Designing an antibody against a response regulator from Eggerthella sinensis

The target is a response regulator transcription factor from Eggerthella sinensis, possibly just one domain of it: EAPEDAARRLSQSIVARCDEIAAAYALSPRETEVFMLLAQGRTCSFVQEELVLAESTVKTHMSHIYGKLGVSGRQEMMDLLFGESKEKTGA

The starting antibody Fv, numbered sequentially along each chain, is: VH: QVQLVESGGGVVQPGGSLRLSCAASGFTFSKDPMHWVRQVPGKGLEWVAIILHLNGLTYYADSVQGRFTISRDNSKKTLFLRMNSLRAEDTAVYYCAKDDNDTMYFDYWGQGTLVTVSS VL: DIQMTQSPSTLSASVGDRVTITCRASQGKNIEIAWYQQKPGKAPKLLIYKNDILESGVPSRFSGSGSGTEFTLTITSLQPEDFATYYCQQDSLRQTFGQGTKVEIK

All structures and changes in binding described here are computational predictions, not experimental observations.

What happens with VH K31→V, in CDR-H1?

Result: The calculation shows no clear preference, so K31 stays. Lysine hydrogen-bonds to the backbone of target E50 and rests against V52. Valine gives up that bond but lies against both L51 and V52, while the antibody's backbone still bonds to target R30. The added nonpolar contact may offset the lost polar one.

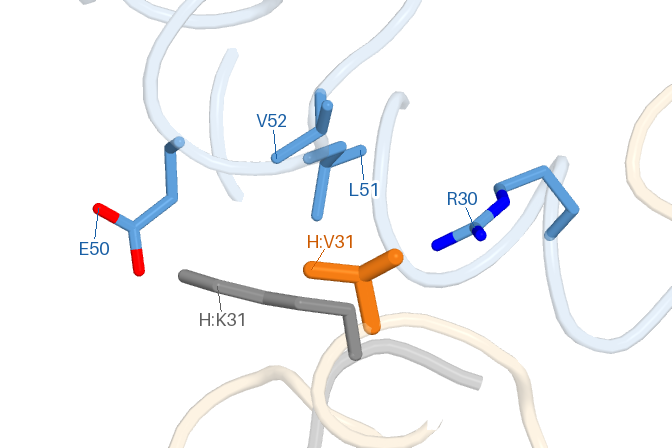
VH K31→V beside target R30, E50, L51 and V52, with the old side chain gray, the new one orange and the target's residues blue. These views use one predicted model apiece and draw its polar contacts as dashes; only those that persist from model to model count as bonds in the text.

How does VH P33→I, in the same loop, fare?

Result: It is predicted to bind more tightly and becomes the best design so far. Proline only grazes target P29, R30 and E33, whereas isoleucine fits against all three. Neighboring VH D32 loses its salt bridge to R30, but the better packing appears to outweigh that.

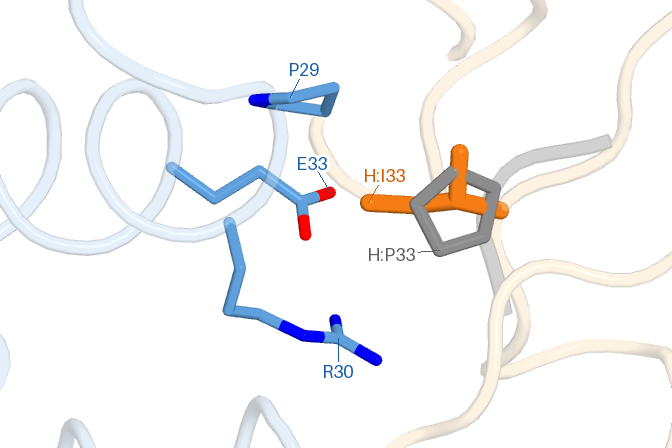
VH P33→I with target P29, R30 and E33.

With isoleucine in place, what does VH I33→K do?

Result: This design is strongly disfavored by the calculation. Lysine keeps contact with target P29 and E33 and forms a salt bridge with E33, but it stops packing against R30 and puts a positive charge near that arginine. Repulsion and poorer packing probably cost more than the salt bridge returns.

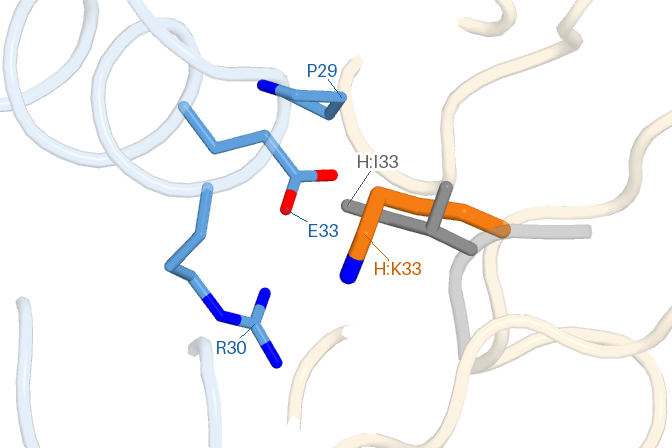
VH I33→K with target P29, R30 and E33.

What is the effect of VL Q95→L, in CDR-L3?

Result: The change is predicted to destabilize the complex. Glutamine brushes target P29, and leucine makes no lasting contact. Elsewhere, VH M104 comes away from target H61, so the glutamine may matter indirectly, by helping to position nearby loops.

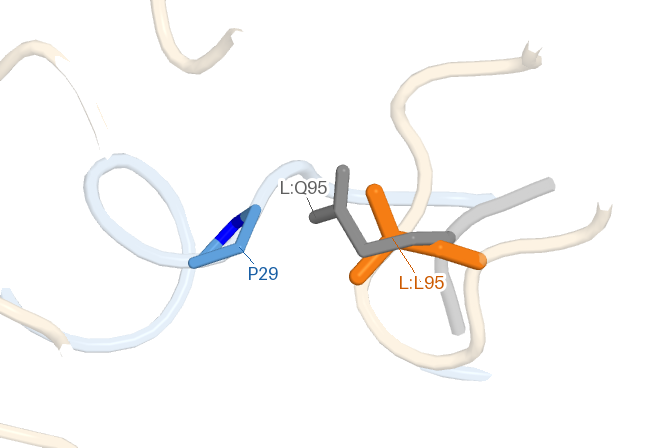
VL Q95→L with target P29.

What about VH Y59→R in CDR-H2 together with VL S92→N in CDR-L3?

Result: The pair underperforms badly in silico. The tyrosine both hydrogen-bonds to target D19 and lies against it, and arginine replaces this with a salt bridge. The asparagine sits against target A26, as serine did. Losing the ring's packing could be costly, but the effects of the two changes cannot be separated.

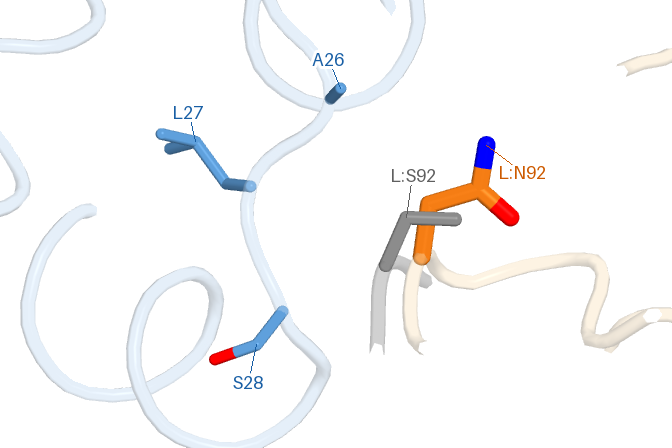
VL S92→N with target A26, L27 and S28.

How does the complex respond to VH L54→E, in CDR-H2?

Result: Predicted binding is much weaker. Leucine nestles against target E33, M36 and L37, and its backbone hydrogen-bonds to E33. Glutamate holds none of these contacts. The interface rearranges: VH H53 gains contacts with E33 but loses its bond to the backbone of target E50, and VL L93 reaches target A22. A largely nonpolar patch with an acid beside it is likely a poor home for a negative charge.

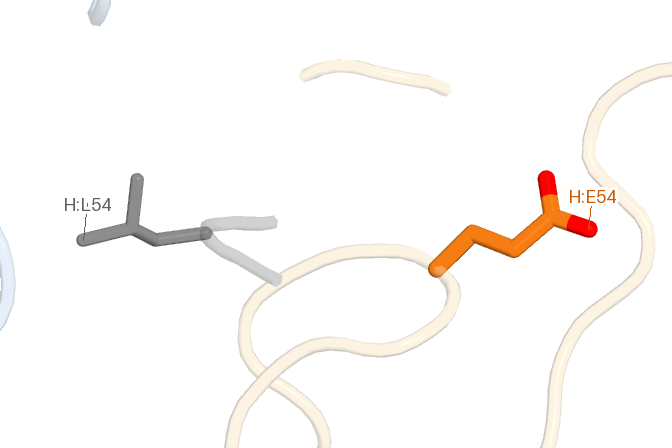
VH L54→E, with the old binder laid onto the new pose and no target residue close enough to be drawn.

Where does VH I50→F, also in CDR-H2, lead?

Result: The calculation disfavors it. Both side chains press on target P29, and the new design even adds contacts elsewhere, from VH N101 to target L53, VH M104 to E31 and VL L93 to A22. The contacts do not explain the loss, though the larger ring may fit less comfortably.

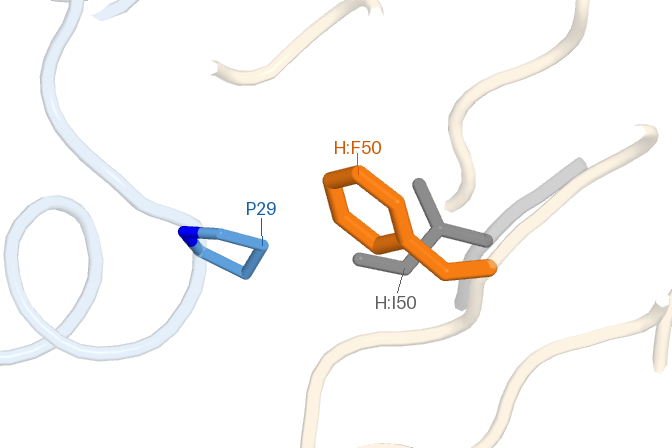
VH I50→F with target P29.

What comes of combining VH L57→F in CDR-H2 with VH N101→L in CDR-H3?

Result: This design is predicted to bind more weakly. Phenylalanine covers target V15 and M36, just as leucine did. At VH 101, asparagine's hydrogen bond to target R30 gives way to glancing contacts with R30, L51 and L53. That lost bond is a plausible cause, although the phenylalanine could contribute.

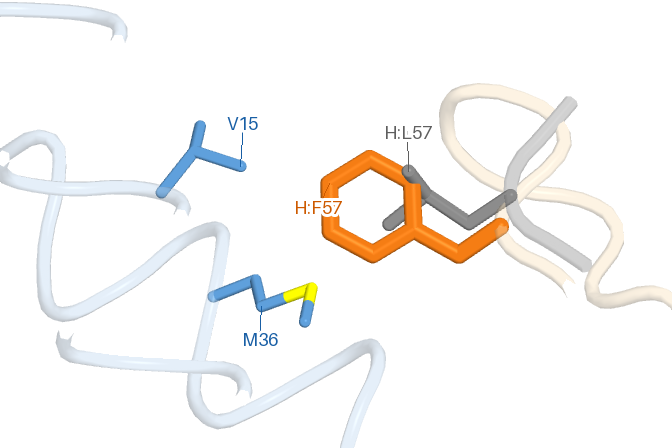
VH L57→F with target V15 and M36.

And VH L54→F in CDR-H2 alongside VL L93→R in CDR-L3?

Result: The calculation disfavors the pair heavily and cannot place the antibody reliably, so the new contacts are unknown. Before the change, VH L54 lies on target E33, M36 and L37, while VL L93 rests on target T32 and bonds backbone to backbone with L27. Extra bulk at one site, charge at the other, or both could disturb the fit.

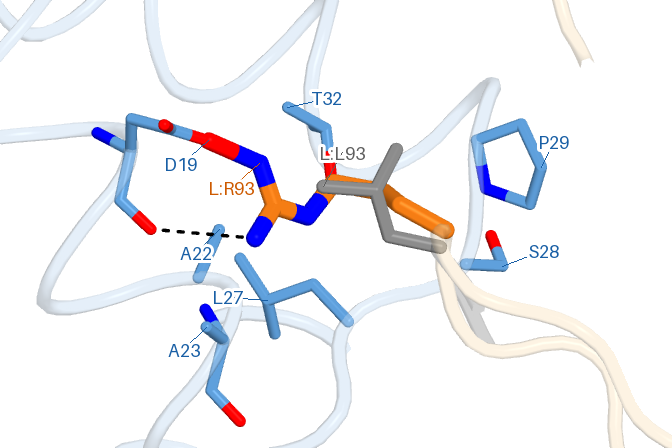
VL L93→R with target D19, A22, A23, L27, S28, P29 and T32.

What does VH Y59→L do by itself?

Result: It underperforms the best design so far in silico. Leucine has no hydroxyl to bond with target D19 and makes no stable contact. Nearby VH L57 picks up D19 but lets go of target M36. Tyrosine seems to suit this site by offering both a broad ring and a hydrogen-bond donor, a combination that neither leucine nor arginine reproduces.

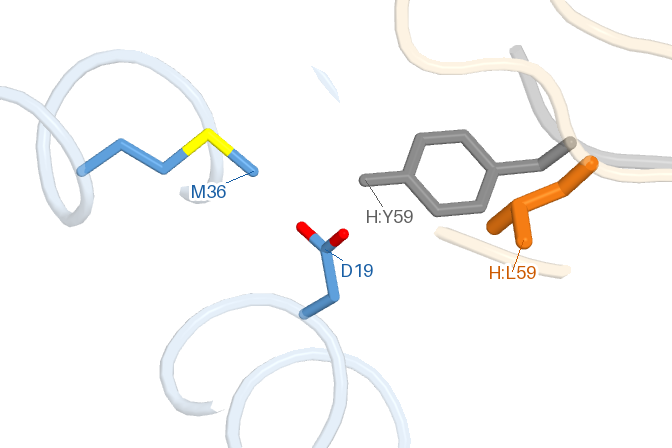
VH Y59→L with target D19 and M36.

How does VH N101→M, in CDR-H3, compare?

Result: A less stable complex is predicted. Methionine only skims target R30, L51, V52, L53 and H61, and asparagine's hydrogen bond to R30 disappears, although VH M104 gains contact with target S28. Together with the earlier leucine, this suggests that loose nonpolar contacts are a poor substitute for that bond.

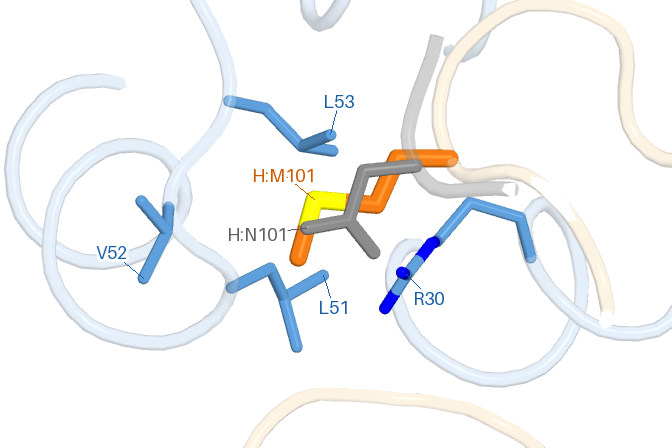
VH N101→M with target R30, L51, V52 and L53.

What follows from VH L52→Q in CDR-H2 plus VL K29→W in CDR-L1?

Result: The design is predicted to bind far more weakly, and its modelled placement is too uncertain to read contacts from. The leucine had lain against target P29 and E33, while the lysine had no persistent partner. Making a packing residue polar may be harmful, but the bulky tryptophan could also be responsible.

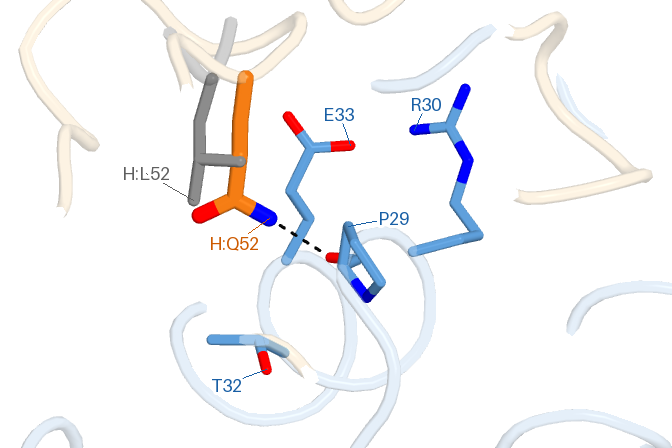
VH L52→Q with target P29, R30, T32 and E33.

What if VH I33→D in CDR-H1 is paired with VL D91→M in CDR-L3?

Result: In silico, this design underperforms by a wide margin, with no dependable binding arrangement. It replaces the isoleucine that fits against target P29, R30 and E33, and the aspartate that contacts target S28. A negative charge at VH 33 might repel E33, much as lysine seemed to repel R30, but the VL change clouds that reading.

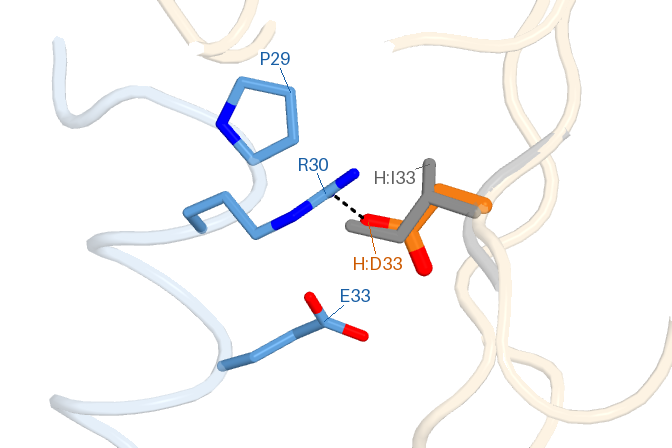
VH I33→D with target P29, R30 and E33.

How does VH I33→H fare alone?

Result: It is disfavored by the calculation. Histidine keeps the packing against target P29, R30 and E33 and adds a hydrogen bond to E33, so the contacts alone do not account for the drop. Burying a polar ring may cost more than its bond repays, which would fit the preference for isoleucine here.

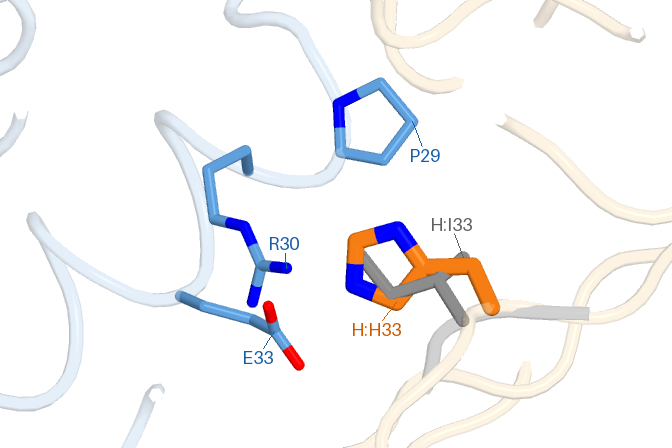
VH I33→H with target P29, R30 and E33.

What is the effect of VH D102→E, in CDR-H3?

Result: The change is predicted to stabilize the complex and is carried forward with VH I33. Aspartate had no consistent contact with the target. Glutamate, one carbon longer, hydrogen-bonds to target T57 and the backbone of A54, and also leans on T57. Since the charge is unchanged, reach is the likely explanation.

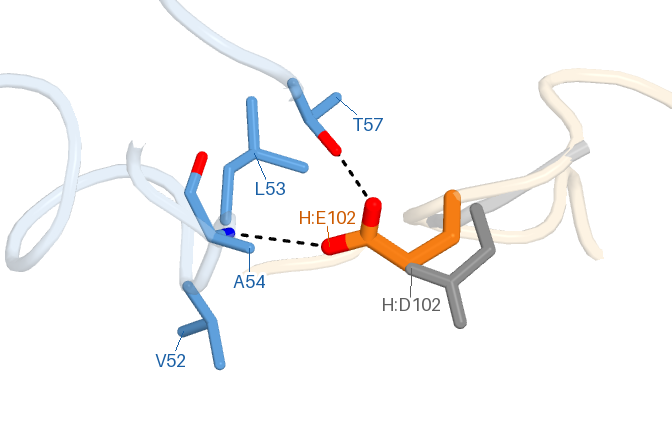
VH D102→E with target V52, L53, A54 and T57.

What does VH D99→E do in the same loop?

Result: This design underperforms in silico. Glutamate presses against target P29, which aspartate only brushed, while VH E102 loses its packing on target T57. The extra length may push a charge against a nonpolar ring and shift the loop, so the same substitution can have opposite effects a few residues apart.

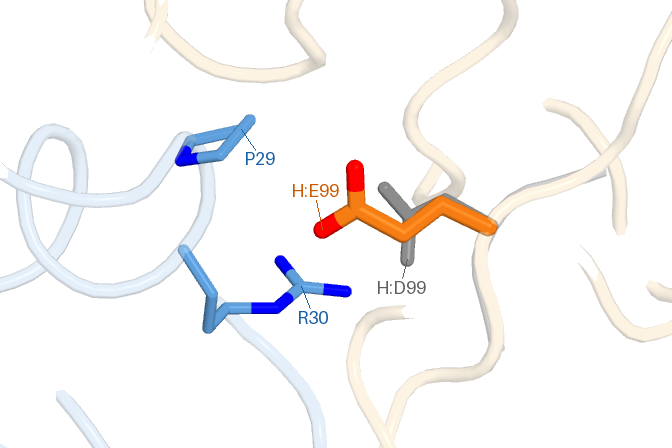
VH D99→E with target P29 and R30.

What happens when VH N55→Y in CDR-H2 joins VL K29→L in CDR-L1?

Result: The pair outperforms the best design so far in silico, and both changes are kept. Asparagine scarcely reached target V15 and Q40, whereas tyrosine packs against V15 and hydrogen-bonds to Q40. The leucine settles on target A26, where lysine made no lasting contact, and VH M104 gains target S28. Both changes plausibly extend the interface, but neither can be credited alone.

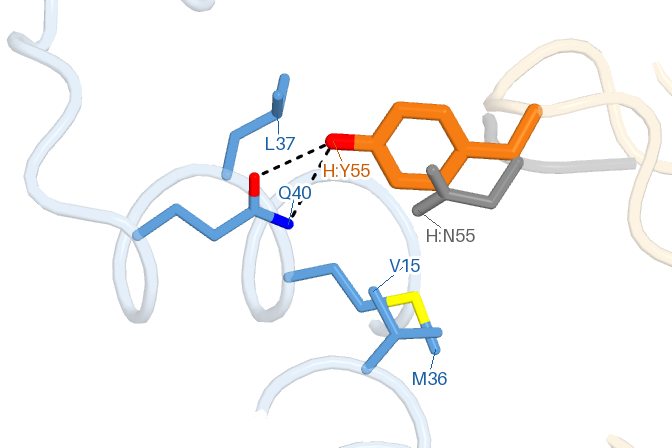
VH N55→Y with target V15, M36, L37 and Q40.

How does VL N30→L, in CDR-L1, fare?

Result: Predicted binding is essentially unchanged, and N30 stays. Asparagine lightly touches target G67 and K68. Leucine rests more fully against K68, but VH M104 loses target S28, so the gain and loss may cancel.

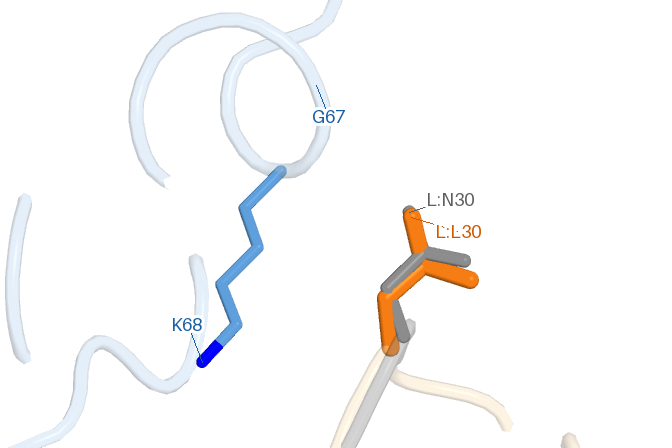
VL N30→L with target G67 and K68.

The best design overall carries VH P33→I, VH N55→Y, VH D102→E and VL K29→L. It has a confidently modelled interface and is predicted to bind much more tightly than the starting antibody: VH: QVQLVESGGGVVQPGGSLRLSCAASGFTFSKDIMHWVRQVPGKGLEWVAIILHLYGLTYYADSVQGRFTISRDNSKKTLFLRMNSLRAEDTAVYYCAKDDNETMYFDYWGQGTLVTVSS VL: DIQMTQSPSTLSASVGDRVTITCRASQGLNIEIAWYQQKPGKAPKLLIYKNDILESGVPSRFSGSGSGTEFTLTITSLQPEDFATYYCQQDSLRQTFGQGTKVEIK

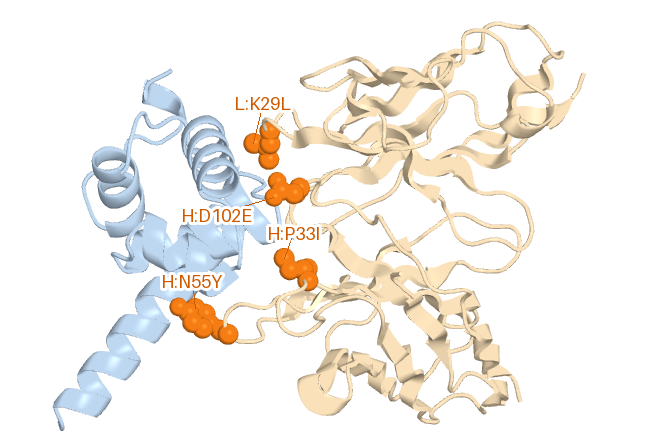
The whole final complex, with the target pale blue, the binder pale orange and the side chains that differ from the start shown as orange spheres.

Against this target, the predictions favor aliphatic side chains over the helical patch formed by P29, R30, E33, M36 and L37. VH I33 covers P29, R30 and E33, VH I50 meets P29, and VH L52, L54 and L57 continue the packing across E33, M36 and L37. Although target R30 and E33 are charged, isoleucine does better between them than lysine or histidine. On the light chain, L93 packs against target P29 and T32 and makes a backbone bond to L27.

Around that core, the predictions favor polar groups that reach a specific partner: VH Y59 to target D19, VH N101 to R30 and VH E102 to T57. VH H53, never varied, bonds to target E50. Tyrosine at VH 55, spanning target V15 and Q40, and leucine at VL 29, on target A26, are favored as a pair. VH 31 and VL 30 tolerate the nonpolar replacements tried.

The calculations argue against lysine or histidine at VH 33, an acid at VH 54, a larger ring at VH 50, a longer acid at VH 99, and nonpolar replacements for VH Y59, VH N101 or VL Q95. A new salt bridge or hydrogen bond does not by itself ensure tighter predicted binding; the favored designs keep the nonpolar core and add contacts from residues that previously fell short of the target.